The site considered here asks a binder to cover exposed hydrocarbon while also accommodating the charged groups around it. Its largely helical surface places aromatic and aliphatic side chains close to arginine, lysine and glutamate, so nonpolar and polar contacts have to be made side by side. The target is protein phosphatase 1 regulatory subunit 42-like isoform X2 from the termite Zootermopsis nevadensis, possibly a single domain of it. All structures and binding effects below are model predictions, and experiments might show something different.

Target sequence: MLRHDLTDMISSGYLGYNCITVIEGLDKLCNLEELHIQNQQLPQGETLQFDPRTMKGLAKSLHVLDVTSNGLTSVADLQCLHNLKSLTAQYNCLSDTIDLIQAVSQWYRLTSLELIGNPVCSQQKYRERLIIFSSNNLVLLDGKQIHDTSRDFLKRLEIIKGHKMASPINHSNPTLPADIANLTKNFTPGVMKSITHSILHDAELKATSSDYASKRCNSLMFQT

The starting design is a 64-residue minibinder with two helices and an N-terminal loop: MRLSDLSAESAGDLLHLLEQAAKEEVEEKFPGGRGRRRKRRVVERFEQRVERLADSLLDYYARQ

The predicted pose of the binder on its target:
Amino acid sequence: MLRHDLTDMISSGYLGYNCITVIEGLDKLCNLEELHIQNQQLPQGETLQFDPRTMKGLAKSLHVLDVTSNGLTSVADLQCLHNLKSLTAQYNCLSDTIDLIQAVSQWYRLTSLELIGNPVCSQQKYRERLIIFSSNNLVLLDGKQIHDTSRDFLKRLEIIKGHKMASPINHSNPTLPADIANLTKNFTPGVMKSITHSILHDAELKATSSDYASKRCNSLMFQT
Amino acid sequence: MRLSDLSAESAGDLLHLLEQAAKEEVEEKFPGGRGRRRKRRVVERFEQRVERLADSLLDYYARQ
């Protein structure tokens, strides 16, 4: 057997449920595609840290990252991971929507994103903003599929809201803050079931994330 | 259930579901390649109805 660089053989790191405080020393693993580093036992008030040199090295190959339950308050250190296909960052302390959007816009290969249990999930229009600013490759957000029709609808709506001249012309007629009873008379039972599932999904996401934030993210910055 | 209870994404999901249901109905009425001309007219009529609904929903959500 001729010489082999053993670091070239490592494609997955399973480091969950440990006491790692800094992601470091992995920049030589040039074929690392998956890193699972969830649930680190961290000193109270601390968050998992990211060594910039390591993240630059991982950006070349990393497709799957799980950083669930690591006290994260920002994803800025993860922006460089342009090859990510799946990110799981549930049960952290992400509260800054701008920070999140800036990273999401850089993850143009991302297909799946899981953020339930973060304070940001309880903010108004959380899901709609992520859909608008993400690439069309993102098809699964918090366990619910994003349909192309819905993404196109949201983007058309943003254009209309930005175009004051186009907005006033057609809405002088029926106001639709009114009951949708006439519209729902045409809905099949299957359509009504799907609508109910969507409402329940949104309510569960907000309830879970608010509950986690109140119990785990008690900082002066969160409270302001 | 009220429209005011629906997010704009859910309104888009509704449009998706209506498109999917229409495709299934068209395939039931025109299985295989038979009736291509009538199939196209039915599809075009449905697309017009969905677009009118989409315009109404856009007007509603834009005024919030």

Each step mutates the binder and is compared with the incumbent, the best design up to that point.

Step 1 tests Y61E, in helix 2. Under this mutation, predicted binding to the target is much worse. Binder Y61 rests against target F153 and L157, whereas the glutamate variant cannot be placed reliably on the target. The likely cause is that a ring suited to this nonpolar patch gives way to a carboxylate, which is costly to remove from water. The starting design remains the incumbent.

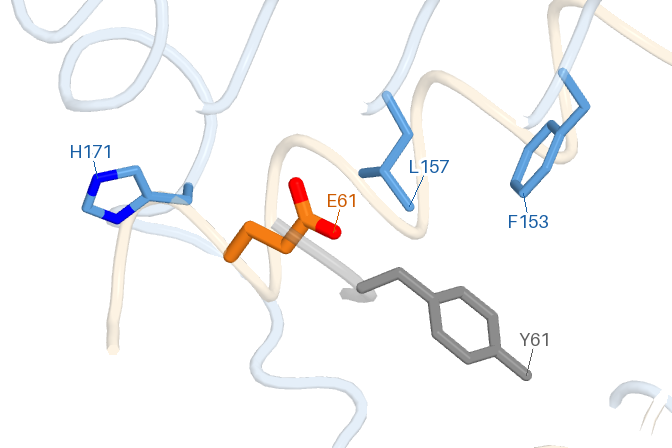
Y61E is overlaid on the incumbent's pose near target F153, L157 and H171, with the old side chain in gray, the new one in orange and target residues in blue. These views use one predicted model apiece and draw its polar contacts as dashes; the text goes by what most predictions agree on, which may be fewer bonds.

Step 2 combines L6Y/E9I/Y60F. What these mutations produce is far weaker predicted binding, and they are discarded. In the incumbent, binder L6 in the loop touches target I199, and binder Y60 touches target L176. Binder E9, in helix 1, forms salt bridges with target R127 and K144 while lying against I131 and L154. The variant has no dependable pose. Isoleucine cannot supply those salt bridges, a plausible explanation, although the mutations are not separated.

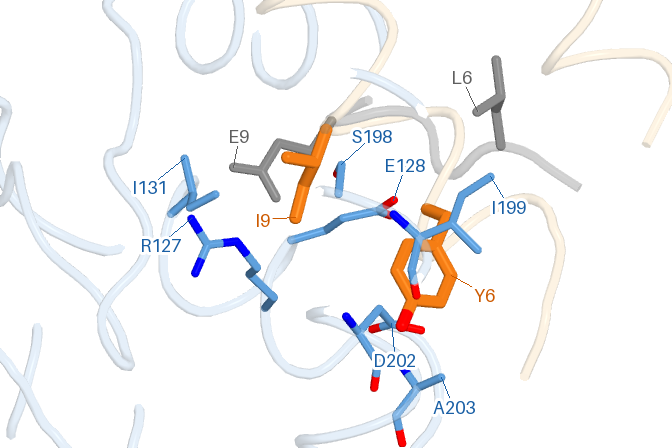
E9I and L6Y are overlaid on the incumbent's pose, with target R127, E128, I131, S198, I199 and D202.

Step 3 makes D55Q, in helix 2. On the prediction, this is a gain for binding. Binder D55 forms a salt bridge with target R156, while the neutral glutamine only grazes R156 and I160. The salt bridge from binder D13 to target K144 also disappears. These contacts do not explain the gain, though binder E51 still pairs with target R156 and may make another acid unnecessary. The D55Q design becomes the incumbent.

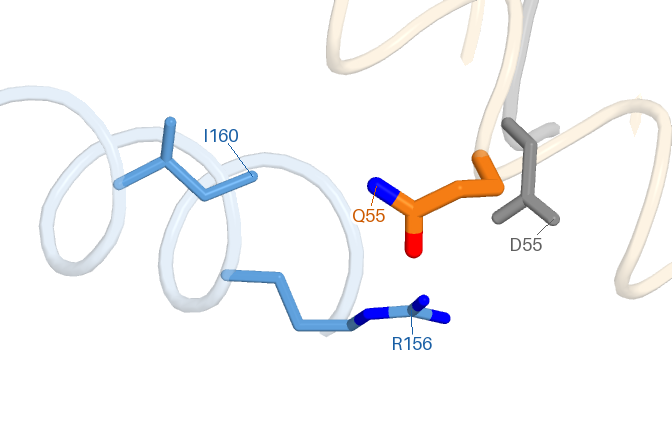
D55Q is shown beside target R156 and I160.

Step 4 introduces E9D/A11V/L17K/L57M. Under this set, modelled binding is much worse. The shorter binder D9 keeps the salt bridge to target R127 but loses K144, I131 and L154. Binder V11 and M57 still touch target F153, and binder K17 leaves target V191 to pair with D202. The pose moves, and binder L14 loses target F187. Reduced reach at position 9 may contribute, but no single cause is established. The incumbent stands.

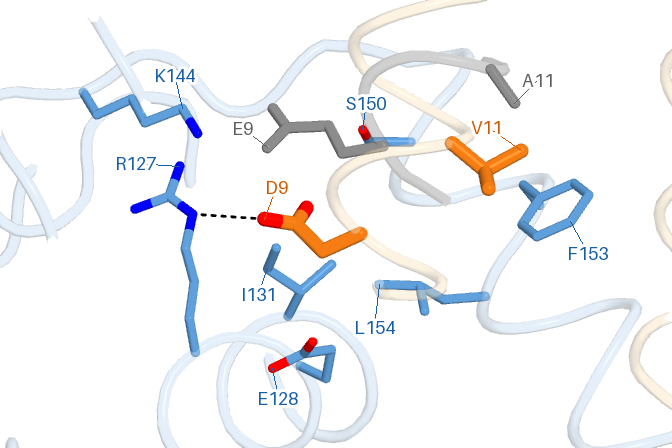
E9D and A11V are shown with target R127, E128, I131, K144, S150, F153 and L154.

Step 5 applies E9D/S10R/L15M/E19M. The result is weaker predicted binding. Binder D9 again retains target R127 without K144, and now sits near the like charge of target E128. Binder R10 gains a salt bridge with target D202 but approaches the positive K144. Binder M15 preserves contact with target F153, while M19 gives up the hydrogen bond to target T149. In the shifted pose, charge repulsion may offset the new pairing. None of these mutations is kept.

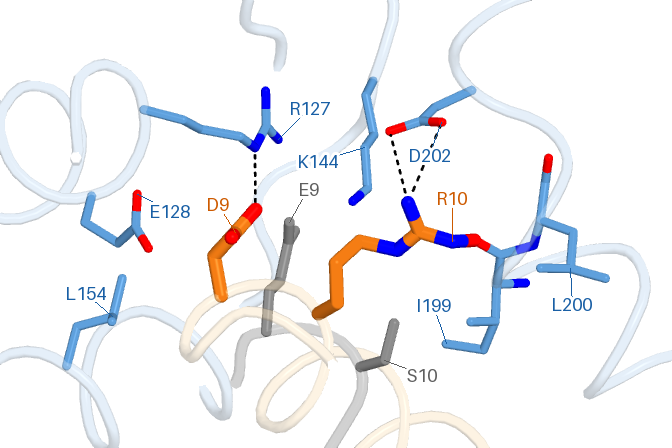
E9D and S10R are shown with target R127, E128, K144, I199 and D202.

Step 6 tests A11G/L18V/A62E. By the calculation, the combination is a large loss for binding, with no trustworthy pose, and it is dropped. In the incumbent, binder A11 meets target F153, binder L18 meets target L183, and binder A62 brushes target L157, I160 and K161. The first two mutations remove nonpolar surface and favor helix less, and the third puts an acid beside aliphatic groups. Any of these could be responsible.

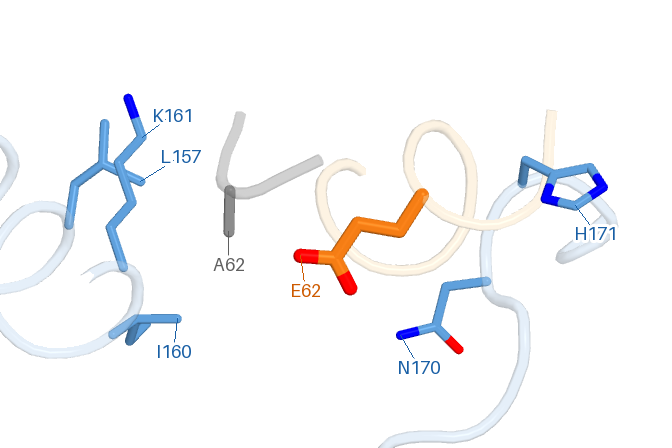
A62E is overlaid on the incumbent's pose, with target L157, I160, K161, N170 and H171.

Step 7 makes E9L alone. Under this mutation, computed binding is much worse, and the binder's placement becomes uncertain. Leucine could in principle cover target I131 and L154, but it offers no charge to R127 or K144. Together with the isoleucine and aspartate variants, this suggests that the position needs both the charge and the length of glutamate. Binder E9 is retained.

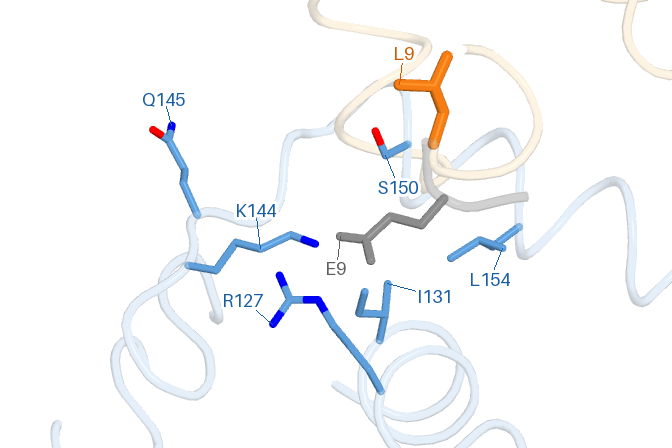
E9L is overlaid on the incumbent's pose, with target R127, I131, K144, Q145, S150 and L154.

Step 8 combines A11V/E19R/A22G, all in helix 1. What they produce is weaker modelled binding. Binder V11 keeps the contact with target F153, R19 trades the hydrogen bond to target T149 for a glancing touch, and G22 comes just within reach of target F187. As the pose shifts, binder L3 loses target I180 and binder E9 loses target L154. Valine and glycine may both unsettle the helix, though neither is isolated. The incumbent is unchanged.

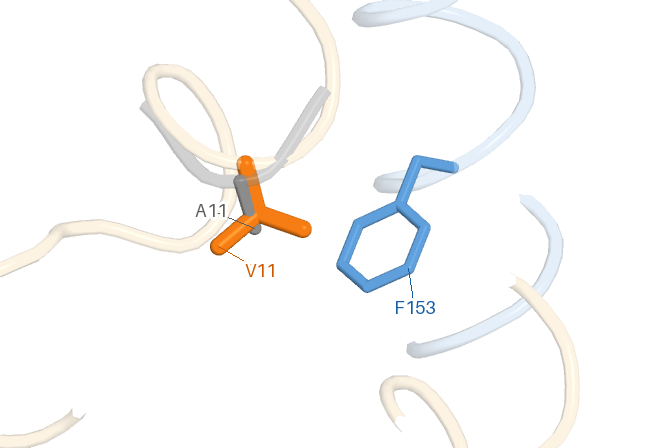
A11V is shown beside target F153, with the old binder overlaid on the new pose.

Step 9 makes L17A, in helix 1. In the model, this is essentially a non-event for binding. Binder L17 lies against target V191, and the alanine meets I195 instead. Binder L14 moves from target F187 to I180, binder A21 takes up F187, and binder D13 recovers target K144, while binder E19 loses its hydrogen bond to target T149. These exchanges appear to balance, suggesting that the leucine is dispensable. The incumbent stays.

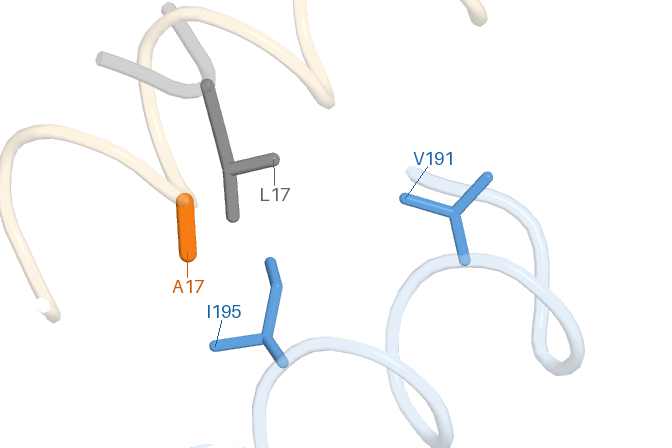
L17A is shown with target V191 and I195.

Step 10 introduces S10E/E24Q/E25I/Y61F. Under these mutations, predicted binding is about the same. Binder F61 covers target F153 and L157 as the tyrosine does, which suggests, given Y61E, that the ring matters more than the hydroxyl. Binder E10 meets target I199, binder I25 reaches target F187, and binder Q24 makes no lasting contact. Binder D13 regains target K144 but nears the acidic D202, and binder L14 loses target F187. The set is not carried forward.

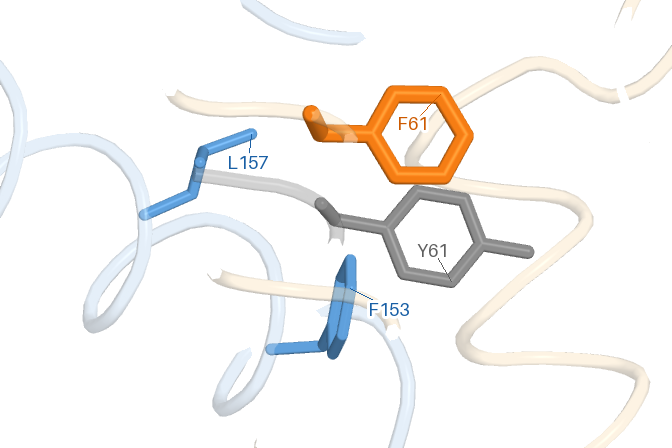
Y61F is shown with target F153 and L157.

Step 11 applies E9L/S10R/L17I/L58R. The outcome is far weaker computed binding, with no reliable pose. Binder E9 again forfeits its salt bridges. In helix 2, binder L58 had been nestled among target F153, R156, L157 and I160, an unpromising setting for arginine's positive charge. Because E9L is severely damaging by itself in the prediction, the other mutations cannot be judged here. All are discarded.

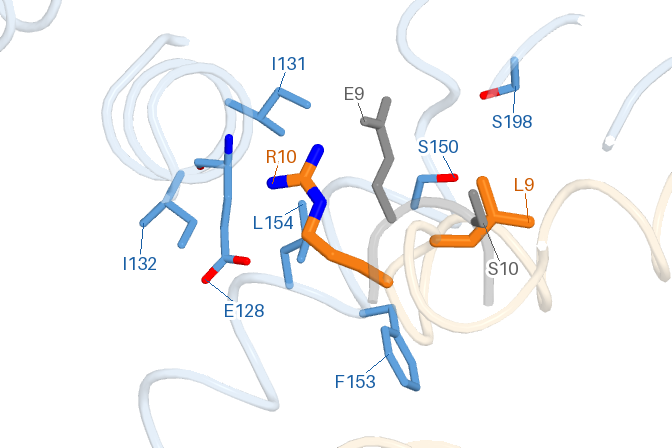
E9L and S10R are overlaid on the incumbent's pose, with target E128, I131, S150, F153, L154 and S198.

Step 12 tests L58Y. As modelled, it is a large loss for binding. The tyrosine still touches target F153, R156 and I160 but loses L157, and the salt bridge from binder E51 to target R156 breaks. A larger, flat side chain probably fits this patch less well than leucine and disturbs the neighboring arginine. Binder L58 is retained.

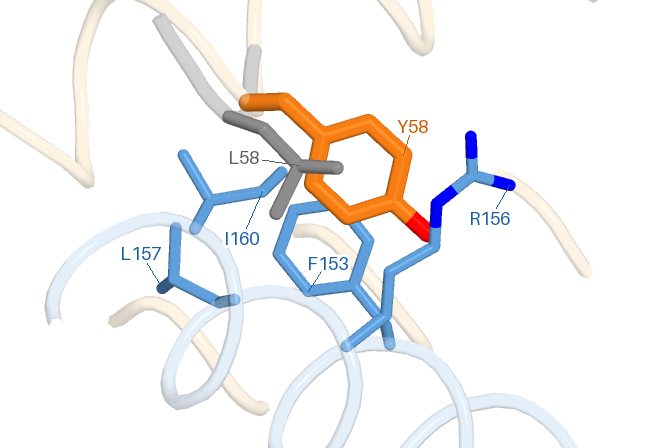
L58Y is shown with target F153, R156, L157 and I160.

Step 13 combines L17D/S56A/D59A. Under these mutations, predicted binding is better. Binder position 17 loses target V191, position 56 loses a faint contact with target L176, and none of the new side chains touches the target consistently. The pose shifts, restoring the salt bridge from binder D13 to target K144 and bringing binder L53 onto target I180. The alanines may stabilize helix 2, but the credit belongs to the set. This design becomes the incumbent.

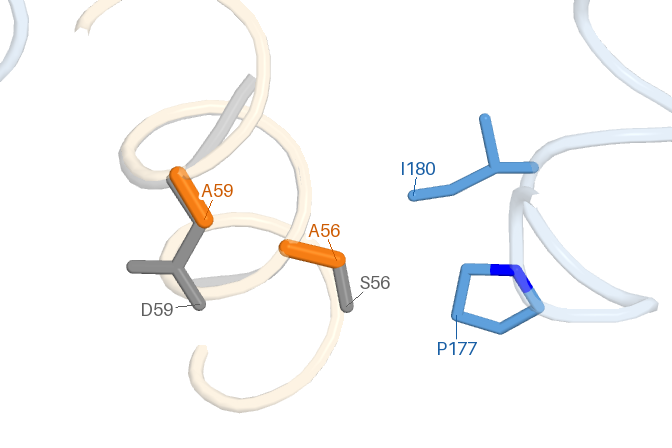
S56A and D59A are shown near target P177 and I180, with the old binder overlaid on the new pose.

Step 14 introduces G12K/F46G/L58F/R63E. What this set produces is far weaker modelled binding. The backbone of binder G12 hydrogen-bonds to target S150, whereas the lysine presses its side chain against T149, S150 and F153. The pose moves, and binder A11, D13 and H16 lose interactions with target F153, S150 and H147, respectively, consistent with crowding of helix 1. Binder F58 keeps leucine's partners, binder E63 pairs with target K164, and position 46 stays off the interface, although glycine there could weaken helix 2. The incumbent stands.

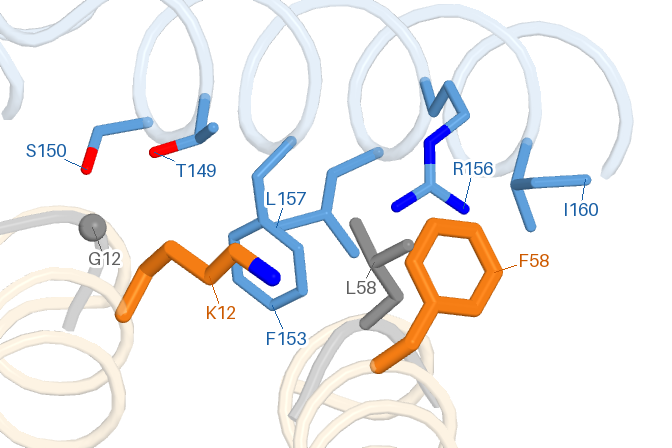
L58F and G12K are shown with target T149, S150, F153, R156, L157 and I160.

Step 15 applies V26I/K29R/V43A/F46Y. On the prediction, this is a gain for binding. None of these positions holds a steady target contact before or after, so the effect is presumably indirect, through the binder's own fold. In the altered pose, binder M1 forms a backbone-to-backbone hydrogen bond with target I180 and lies against I180 and M192. Binder L53 loses target I180, and binder E9 loses side-chain packing with target R127 but keeps the salt bridge. The set is carried forward.

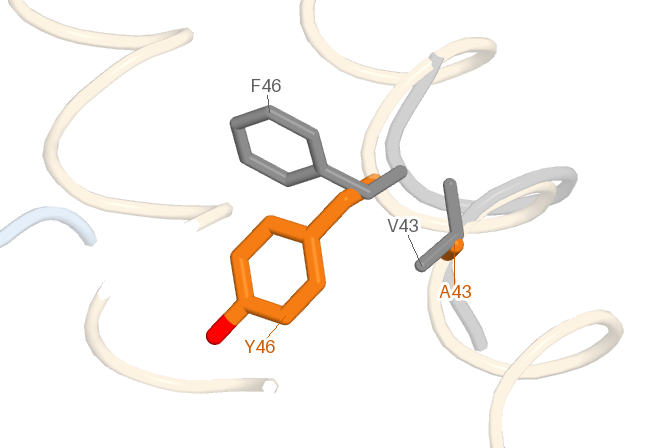
F46Y and V43A are shown with the old binder overlaid on the new pose and no target residue close enough to draw.

That incumbent is the best design overall, carrying L17D/V26I/K29R/V43A/F46Y/D55Q/S56A/D59A. It is predicted to bind far better than the start, and its interface is modelled with confidence.

Final sequence: MRLSDLSAESAGDLLHDLEQAAKEEIEERFPGGRGRRRKRRVAERYEQRVERLAQALLAYYARQ

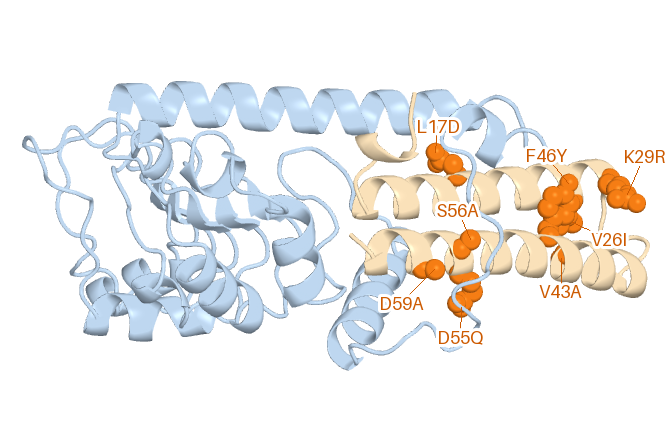
The final complex is shown with the target in pale blue, the binder in pale orange and the side chains that differ from the start as orange spheres.

The predictions favor a binder that covers the target's F153, L157 and I160 patch with well-fitted nonpolar groups: leucine at binder position 58 and an aromatic ring at 61, supported by A11, L15 and L57 around target F153. They also favor glutamate at binder position 9, long enough to pair with target R127 and K144 while lying against I131 and L154. These three positions, 9, 58 and 61, have the clearest evidence from single mutations. In the final model, binder G12 and D13 hold helix 1 against target S150, and binder E51 pairs with target R156, with neutral glutamine preferred to aspartate at position 55. The binder's N-terminal loop adds backbone hydrogen bonds to target A178 and I180. Binder position 17 tolerates a small or acidic residue, and its aspartate ends up hydrogen-bonded to target S194.

The predictions disfavor a nonpolar residue at binder position 9, an acid at 61 and tyrosine at 58. On weaker evidence from combined mutations, they also disfavor aspartate at 9, valine or glycine at 11 and a bulky residue at 12. New salt bridges do not by themselves ensure better predicted binding, and the improvements here come from positions at the edge of the interface or away from it, with the central side chains left intact.